A tryptophan on a β-strand marks this site on the HK97 gp10 family phage protein from Anaerostipes hadrus, offering a binder both backbone hydrogen bonds and a broad aromatic face.

Target sequence: MSNTIVIDALANEIESLLNSYNNEIITGVKKETKIAMKELVKGTKADAPVGNRRNKHYKDSITSKKVAENNDRLIMKWYVKGSEYRLSHLLNDGHATRNGGRVEGVKFISNNVNKIERLYITALKGVILKSG

Starting minibinder: MEEIIKSFKKFIEKRFKEIDPEVSKDIKKDDDSEVYGFSYKNKNGFILQFFLIYEEGDDDDKFLIVFRVWINNKLIVEMIIILLLFLKNF

Computed backbone of the complex, before any changes:
């Protein structure tokens, strides 16, 4: 049996379950999204470079915001508050600092995004397949 | 930045090939933006999208990483990661 045939049969079963349990799936998807965002904020704060006063303010400015939520919808964003948002590219890419050095390993945003991408996609597939 | 795109694309392609997903690659350029992304869609109205969006601005360029989940043609979840690219002179 080809993987295409197996996926089609699973997809039909999921459609029936979605029509019966949409609220459970939506709740699960929203829950996993909140977890992923919390972990992204936590990881980026923990991994953000330190070593001067401006970098300390930067990690404190990393945050998330729930832009919208109702029973059917969740929109969240990760961002850097205020004037510190301009440091994100420089710190992540290891570009020259104002003190003349290059900060190695400041790929903290990209590293955390990669981790969350992998975990989040797996968690979402689990939520959708478990619903029945 | 290109390393993030390559890593995430490889991860998504692996995961969705294991489930036999259709993977579409969208690269669109217009006056001020570039979009590079993947969509997984099945017959049951589930859509998972991943987009990397580069937007040019007057003062700042933006790099956005966006995940979307659609169920029954409704957007249920959007997760946005906002990066601002500094102008080169500092």
């Amino acid at each position: 049996m080809s993987n295409t045939i197996v996926i089609d049969a699973l997809a039909n079963e999921i459609e029936s379950l979605l029509n019966s349990y949409n609220n459970e799936i939506i709740t699960g998807v929203k829950k996993e999204t909140k977890i992923a965002m919390k972990e992204l904020v936590k990881g980026t704060k923990a991994d953000a470079p330190v070593g001067n006063r401006r970098n300390k303010h930067y990690k404190d400015s990393i945050t998330s915001k729930k832009v919208a939520e109702n029973n059917d919808r969740l929109i969240m964003k990760w961002y850097v508050k205020g004037s510190e948002y301009r440091l994100s590219h420089l710190l992540n890419d290891g570009h020259a600092t104002r003190n003349g050095g290059r900060v190695e390993g400041v790929k903290f945003i990209s590293n955390n995004v990669n981790k969350i991408e992998r975990l989040y996609i797996t968690a979402l597939k689990g939520v959708i397949l478990k619903s029945g | 930045m290109e390393e993030i795109i390559k890593s995430f694309k490889k991860f998504i392609e692996k995961r969705f090939k294991e489930i036999d997903p259709e993977v579409s690659k969208d690269i669109k350029k217009d006056d001020d933006s570039e979009v590079y992304g993947f969509s997984y869609k099945n017959k049951n109205g589930f859509i998972l999208q991943f987009f990397l969006i580069y937007e040019e601005g007057d003062d700042d360029d933006k790099f956005l990483i966006v995940f979307r989940v659609w169920i029954n043609n409704k957007l249920i979840v959007e997760m946005i990661i906002i990066l601002l690219l500094f102008l080169k002179n500092f």

The binder's fifth strand pairs with target Leu74, Met76 and that tryptophan, Trp78, while its sheet covers neighbouring target helices. All structures and outcomes here are computed, and none was measured in an experiment. Each step changes the template, the best binder so far.

## Step 1: Position 82

What does p.Ile82Val do to the pairing strand? Predicted binding is about the same, so the template stays. Valine keeps the backbone hydrogen bond to target Trp78 and adds contact with Lys77, but the binder shifts and loses packing farther along.

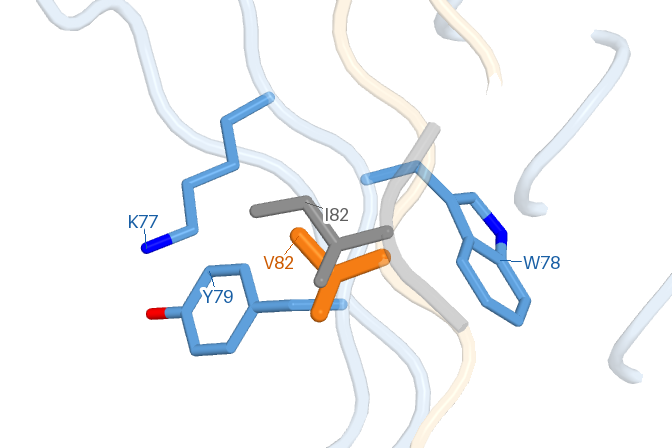
The p.Ile82Val change, old side chain gray and new orange, with target Lys77, Trp78 and Tyr79 in blue. These views use one predicted model apiece and draw its polar contacts as dashes; some don't hold up in repeat predictions, and the text doesn't count them.

## Step 2: Position 40

How does p.Tyr40Met fare in the second strand? It is predicted to diminish binding and is dropped. The tyrosine has no stable target contact and the variant cannot be placed reliably, so contacts leave the loss unexplained.

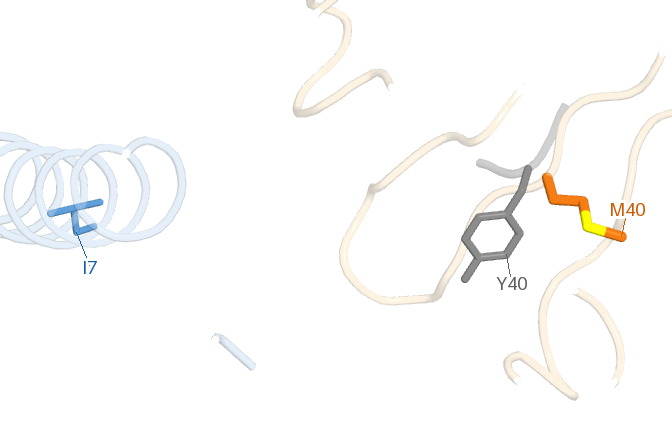
The p.Tyr40Met change with target Ile7.

## Step 3: Position 44

Does p.Asn44Trp, in a loop, make a difference? Predicted binding holds level, and the template stands. Unlike asparagine, tryptophan reaches target Ile128 and Leu129, but lost packing on target Trp78 and Arg86 may offset that.

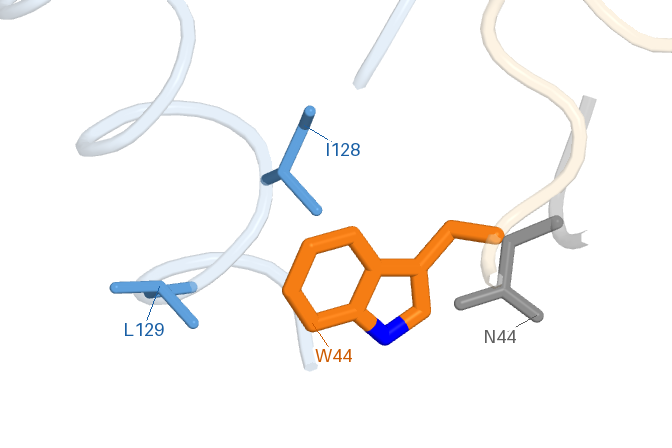
The p.Asn44Trp change with target Ile128 and Leu129.

## Step 4: Positions 69 and 78

What follows from p.Val69Met with p.Glu78Ile? The pair is predicted to diminish binding sharply and is discarded. In the template, binder Val69 meets target Val29, while binder Glu78 pairs with target Leu74 and Met76. No dependable complex emerges, perhaps because the sheet fits less well, and either change could be responsible.

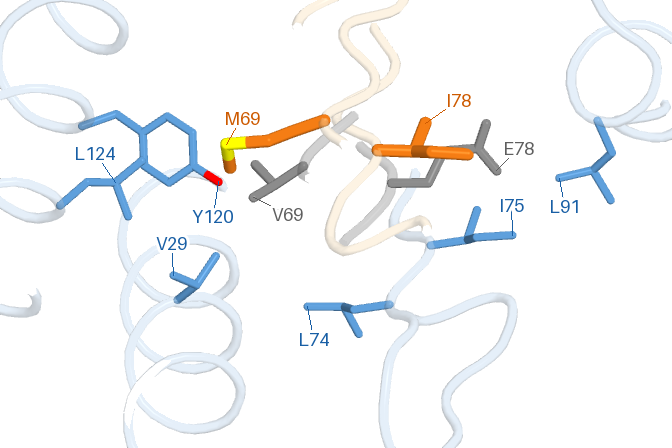
The p.Val69Met and p.Glu78Ile changes with target Val29, Leu74 and Ile75.

## Step 5: Positions 8 and 11

How does the helix take p.Phe8Ala and p.Phe11Met? Modelled binding hardly moves, and neither is kept. Position 8 has no lasting target contact either way. Binder Phe11 rests on target Glu117, whereas methionine only grazes target Asn114, suggesting that this ring is dispensable.

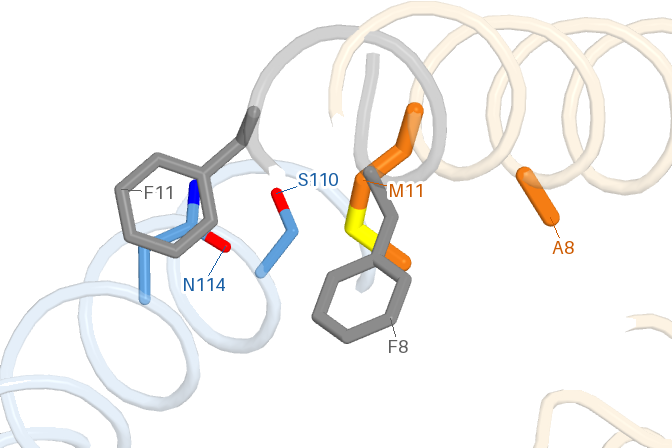
The p.Phe8Ala and p.Phe11Met changes with target Ser110 and Asn114.

## Step 6: Position 40 again

What about p.Tyr40Leu? It is predicted to boost binding and enters the template. Leucine only brushes target Ile121, where tyrosine had no stable contact, and the binder shifts. Since methionine is also nonpolar, leucine's branched shape may be what helps the sheet settle.

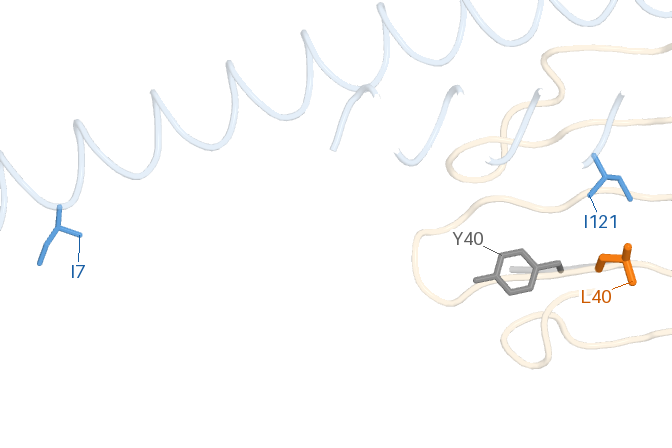
The p.Tyr40Leu change with target Ile7 and Ile121.

## Step 7: Positions 3 and 67

What happens with p.Glu3Arg and p.Phe67Val? Together they are predicted to diminish binding greatly, and both are dropped. Binder Glu3 has no regular partner, but Phe67 lies against target Val113, Glu117 and Tyr120. The variant finds no reliable placement; valine may leave a gap, though its effect is not isolated.

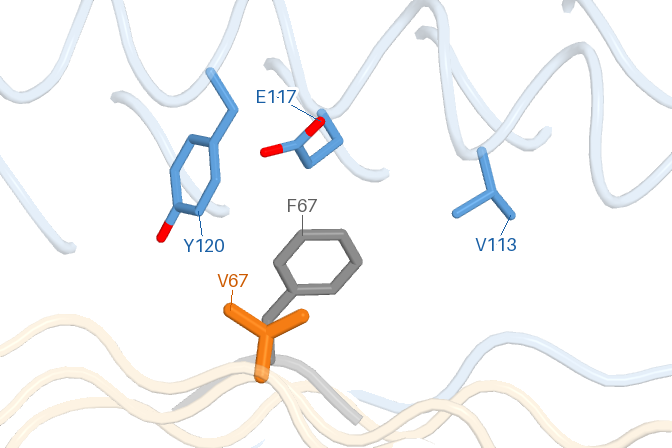
The p.Phe67Val change with target Val113, Glu117 and Tyr120.

## Step 8: Positions 18 and 62

How do p.Glu18Lys and p.Lys62Arg compare with the template? They are predicted to diminish binding steeply, so it stays. Binder Glu18 loses its salt bridge to target Arg118, and binder Arg15 its bridge to target Glu117, while position 62 remains unengaged. Charge reversal is a plausible but unproven cause.

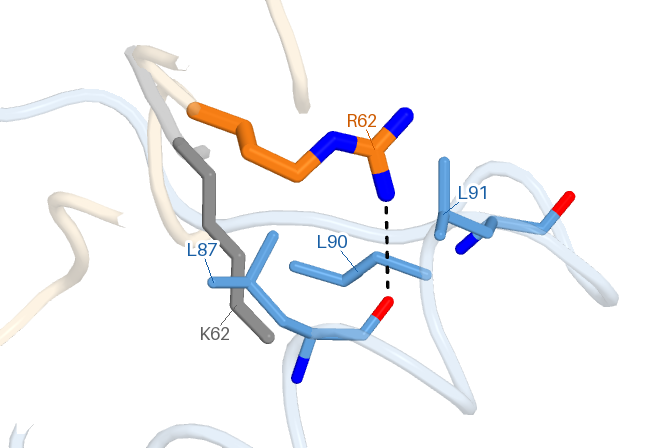
The p.Lys62Arg change with target Leu87, Leu90 and Leu91.

## Step 9: Positions 8 and 62

Where do p.Phe8Leu and p.Lys62Ile lead? This combination, predicted to diminish binding, is set aside. Binder Phe8 now touches target Ser110, which leucine fails to do, while isoleucine gains a contact with target Leu90. The binder also moves, obscuring the cause.

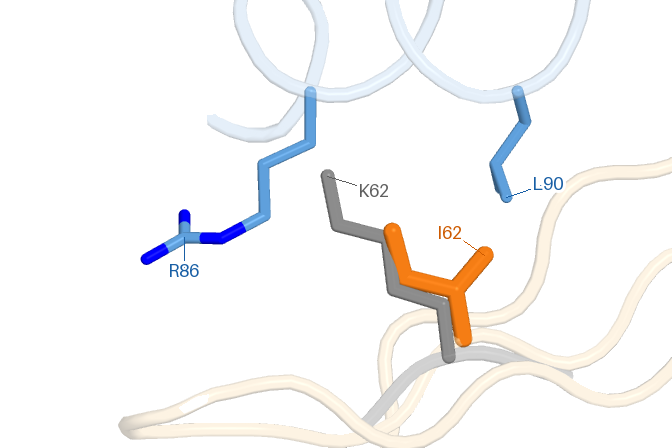
The p.Lys62Ile change with target Arg86 and Leu90.

## Step 10: Positions 16 and 82

What if p.Phe16Leu accompanies p.Ile82Val? The pair is predicted to boost binding, and both carry forward. Neither residue at 16 steadily touches the target. Valine retains target Lys77 and the Trp78 backbone bond but gives up Tyr79. These contacts do not explain the gain, and valine alone was neutral on the starting template.

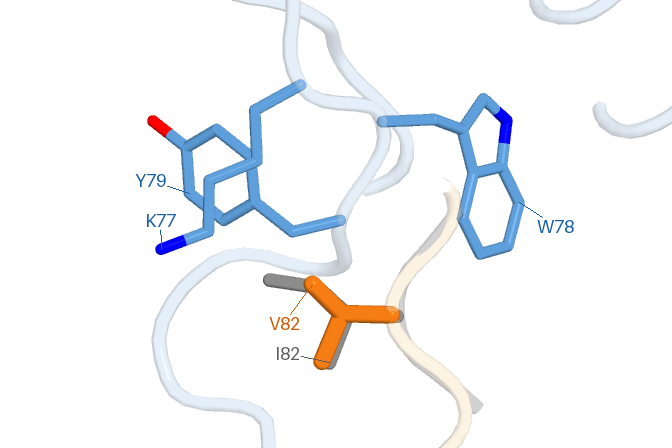
The p.Ile82Val change with target Lys77, Trp78 and Tyr79.

## Step 11: Position 85

Does p.Leu85Phe matter? Expected binding is essentially unchanged, so leucine stays. In this template, neither side chain holds a contact with the target, which may explain the loop's indifference.

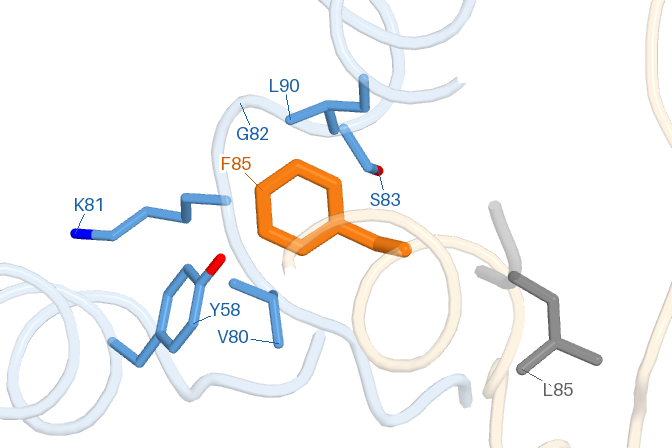
The p.Leu85Phe change with target Tyr58, Val80 and Leu90.

## Step 12: Positions 71 and 79

What comes of p.Ile71Pro plus p.Met79Tyr? They are predicted to diminish binding severely and are discarded. Binder Ile71 skims target Ile25 and Ile26, while binder Met79 nestles among target Thr33, Ala36, Met37 and Tyr120. The variant cannot be positioned with confidence. Proline may disrupt the strand, tyrosine may crowd the pocket, or both.

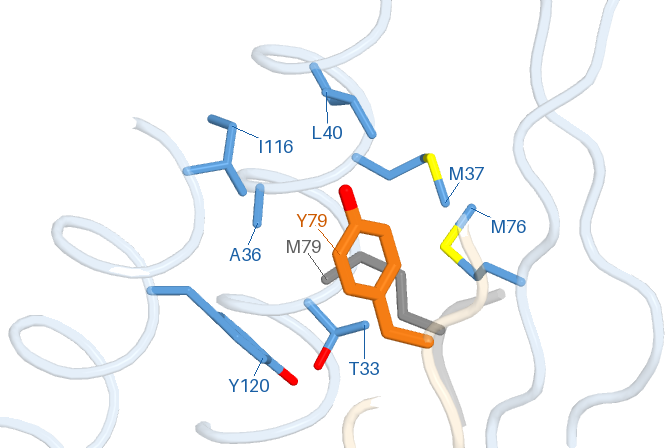
The p.Met79Tyr change with target Thr33, Ala36, Met37 and Tyr120.

## Step 13: Positions 50 and 72

How do p.Phe50Asn and p.Asn72Lys fare? These changes are predicted to diminish binding and are not kept. Binder Phe50 covers target Val113 and Glu117, whereas asparagine scarcely reaches Glu117. At 72, a faint contact with target Asn22 extends to Leu18. Lost aromatic packing may contribute.

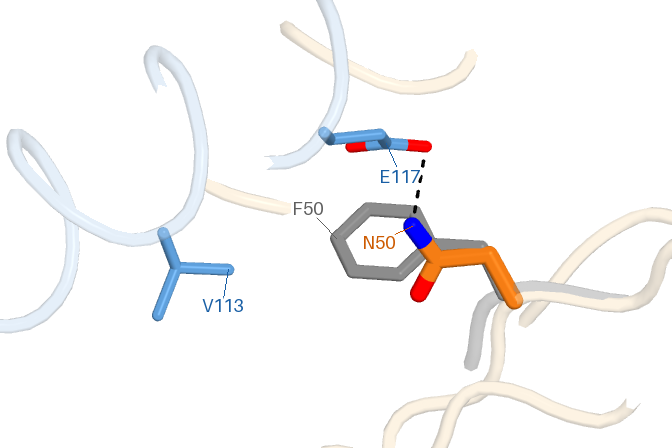
The p.Phe50Asn change with target Val113 and Glu117.

## Step 14: Positions 67 and 81

What is the effect of p.Phe67His with p.Ile81Phe? Predicted to boost binding, they form the new template. Histidine gives up target Tyr120 but adds a hydrogen bond to Glu117. Phenylalanine keeps target Leu40 and Val113, trading Trp78 for Met37 and Glu117. The shifted binder also brings its second strand onto target Lys125 and Ile128. A polar ring beside the acid and a larger nonpolar one nearby may both help, but neither is tested alone.

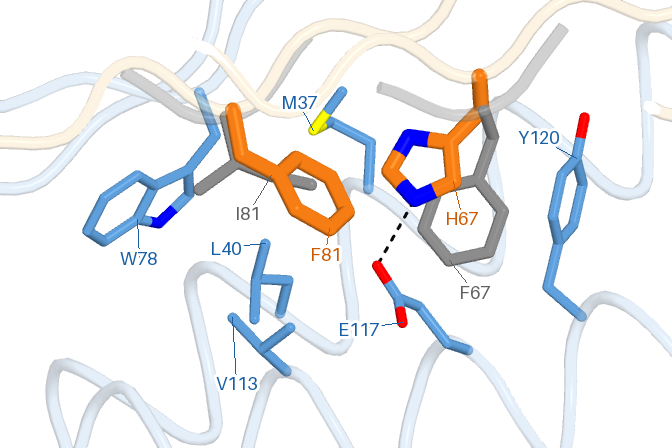
The p.Phe67His and p.Ile81Phe changes with target Met37, Leu40, Val113 and Glu117.

## Step 15: Positions 19 and 44

What do p.Ile19Leu and p.Asn44Leu bring? The two are predicted to diminish binding markedly, so the template holds. Position 19 switches from target Arg118 to Ile121, and position 44 loosens against target Tyr21. Binder Phe38 and Leu40 also lose target Lys125, which may account for part of the drop.

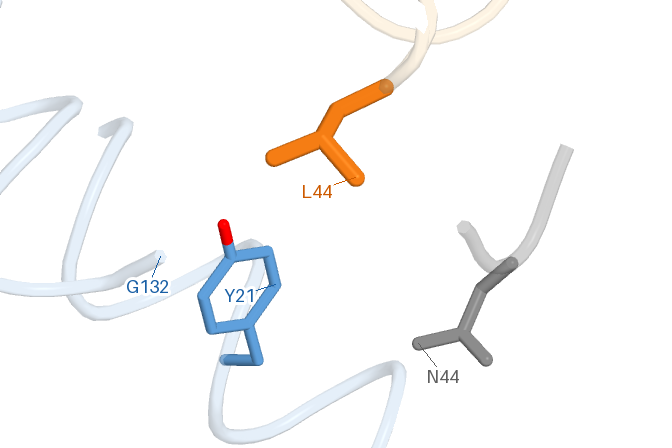
The p.Asn44Leu change with target Tyr21 and Gly132.

## Step 16: Position 72

How does p.Asn72Lys behave alone? It is predicted to diminish binding substantially and is rejected. Asparagine grazes target Asn22, and lysine grazes both Leu18 and Asn22. The harm may be indirect, as the binder shifts and its second strand loses packing on target Lys125 and Ile128. Position 50 therefore cannot be assumed to explain step 13.

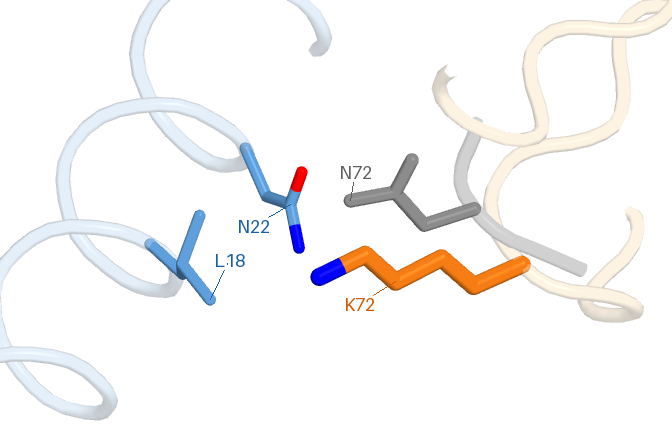
The p.Asn72Lys change with target Leu18 and Asn22.

## What the target wants

The best design, from step 14, carries p.Phe16Leu, p.Tyr40Leu, p.Phe67His, p.Ile81Phe and p.Ile82Val. It is predicted to bind far better than the start, with a confidently modelled interface.

Final sequence: MEEIIKSFKKFIEKRLKEIDPEVSKDIKKDDDSEVYGFSLKNKNGFILQFFLIYEEGDDDDKFLIVHRVWINNKLIVEMIFVLLLFLKNF

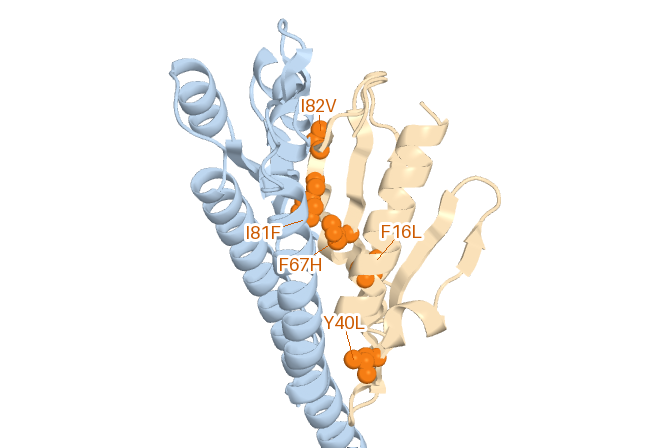
The final complex, target pale blue and binder pale orange, with changed side chains as orange spheres.

The predictions favor a binder strand, positions 76 to 82, whose backbone pairs with target Leu74, Met76 and Trp78. Nonpolar binder residues Val69, Val77, Met79 and Phe81 meet the target helix bearing Val29, Thr33 and Met37. Binder Phe38, Leu40, Leu48 and Phe50 cover the target from Tyr120 to Ile128, with leucine preferred over tyrosine or methionine at 40.

The favored model also matches the target's charges: binder His67 hydrogen-bonds to target Glu117, while binder Asp20, Asp61, Lys74 and Glu78 form salt bridges with target Lys125, Arg86, Asp72 and Arg73, respectively.

The predictions disfavor lysine at binder position 72. More tentatively, because these changes came in pairs, they argue against losing the rings at 50 and 67, reversing the charge at 18, enlarging 69 or 79, and placing proline at 71.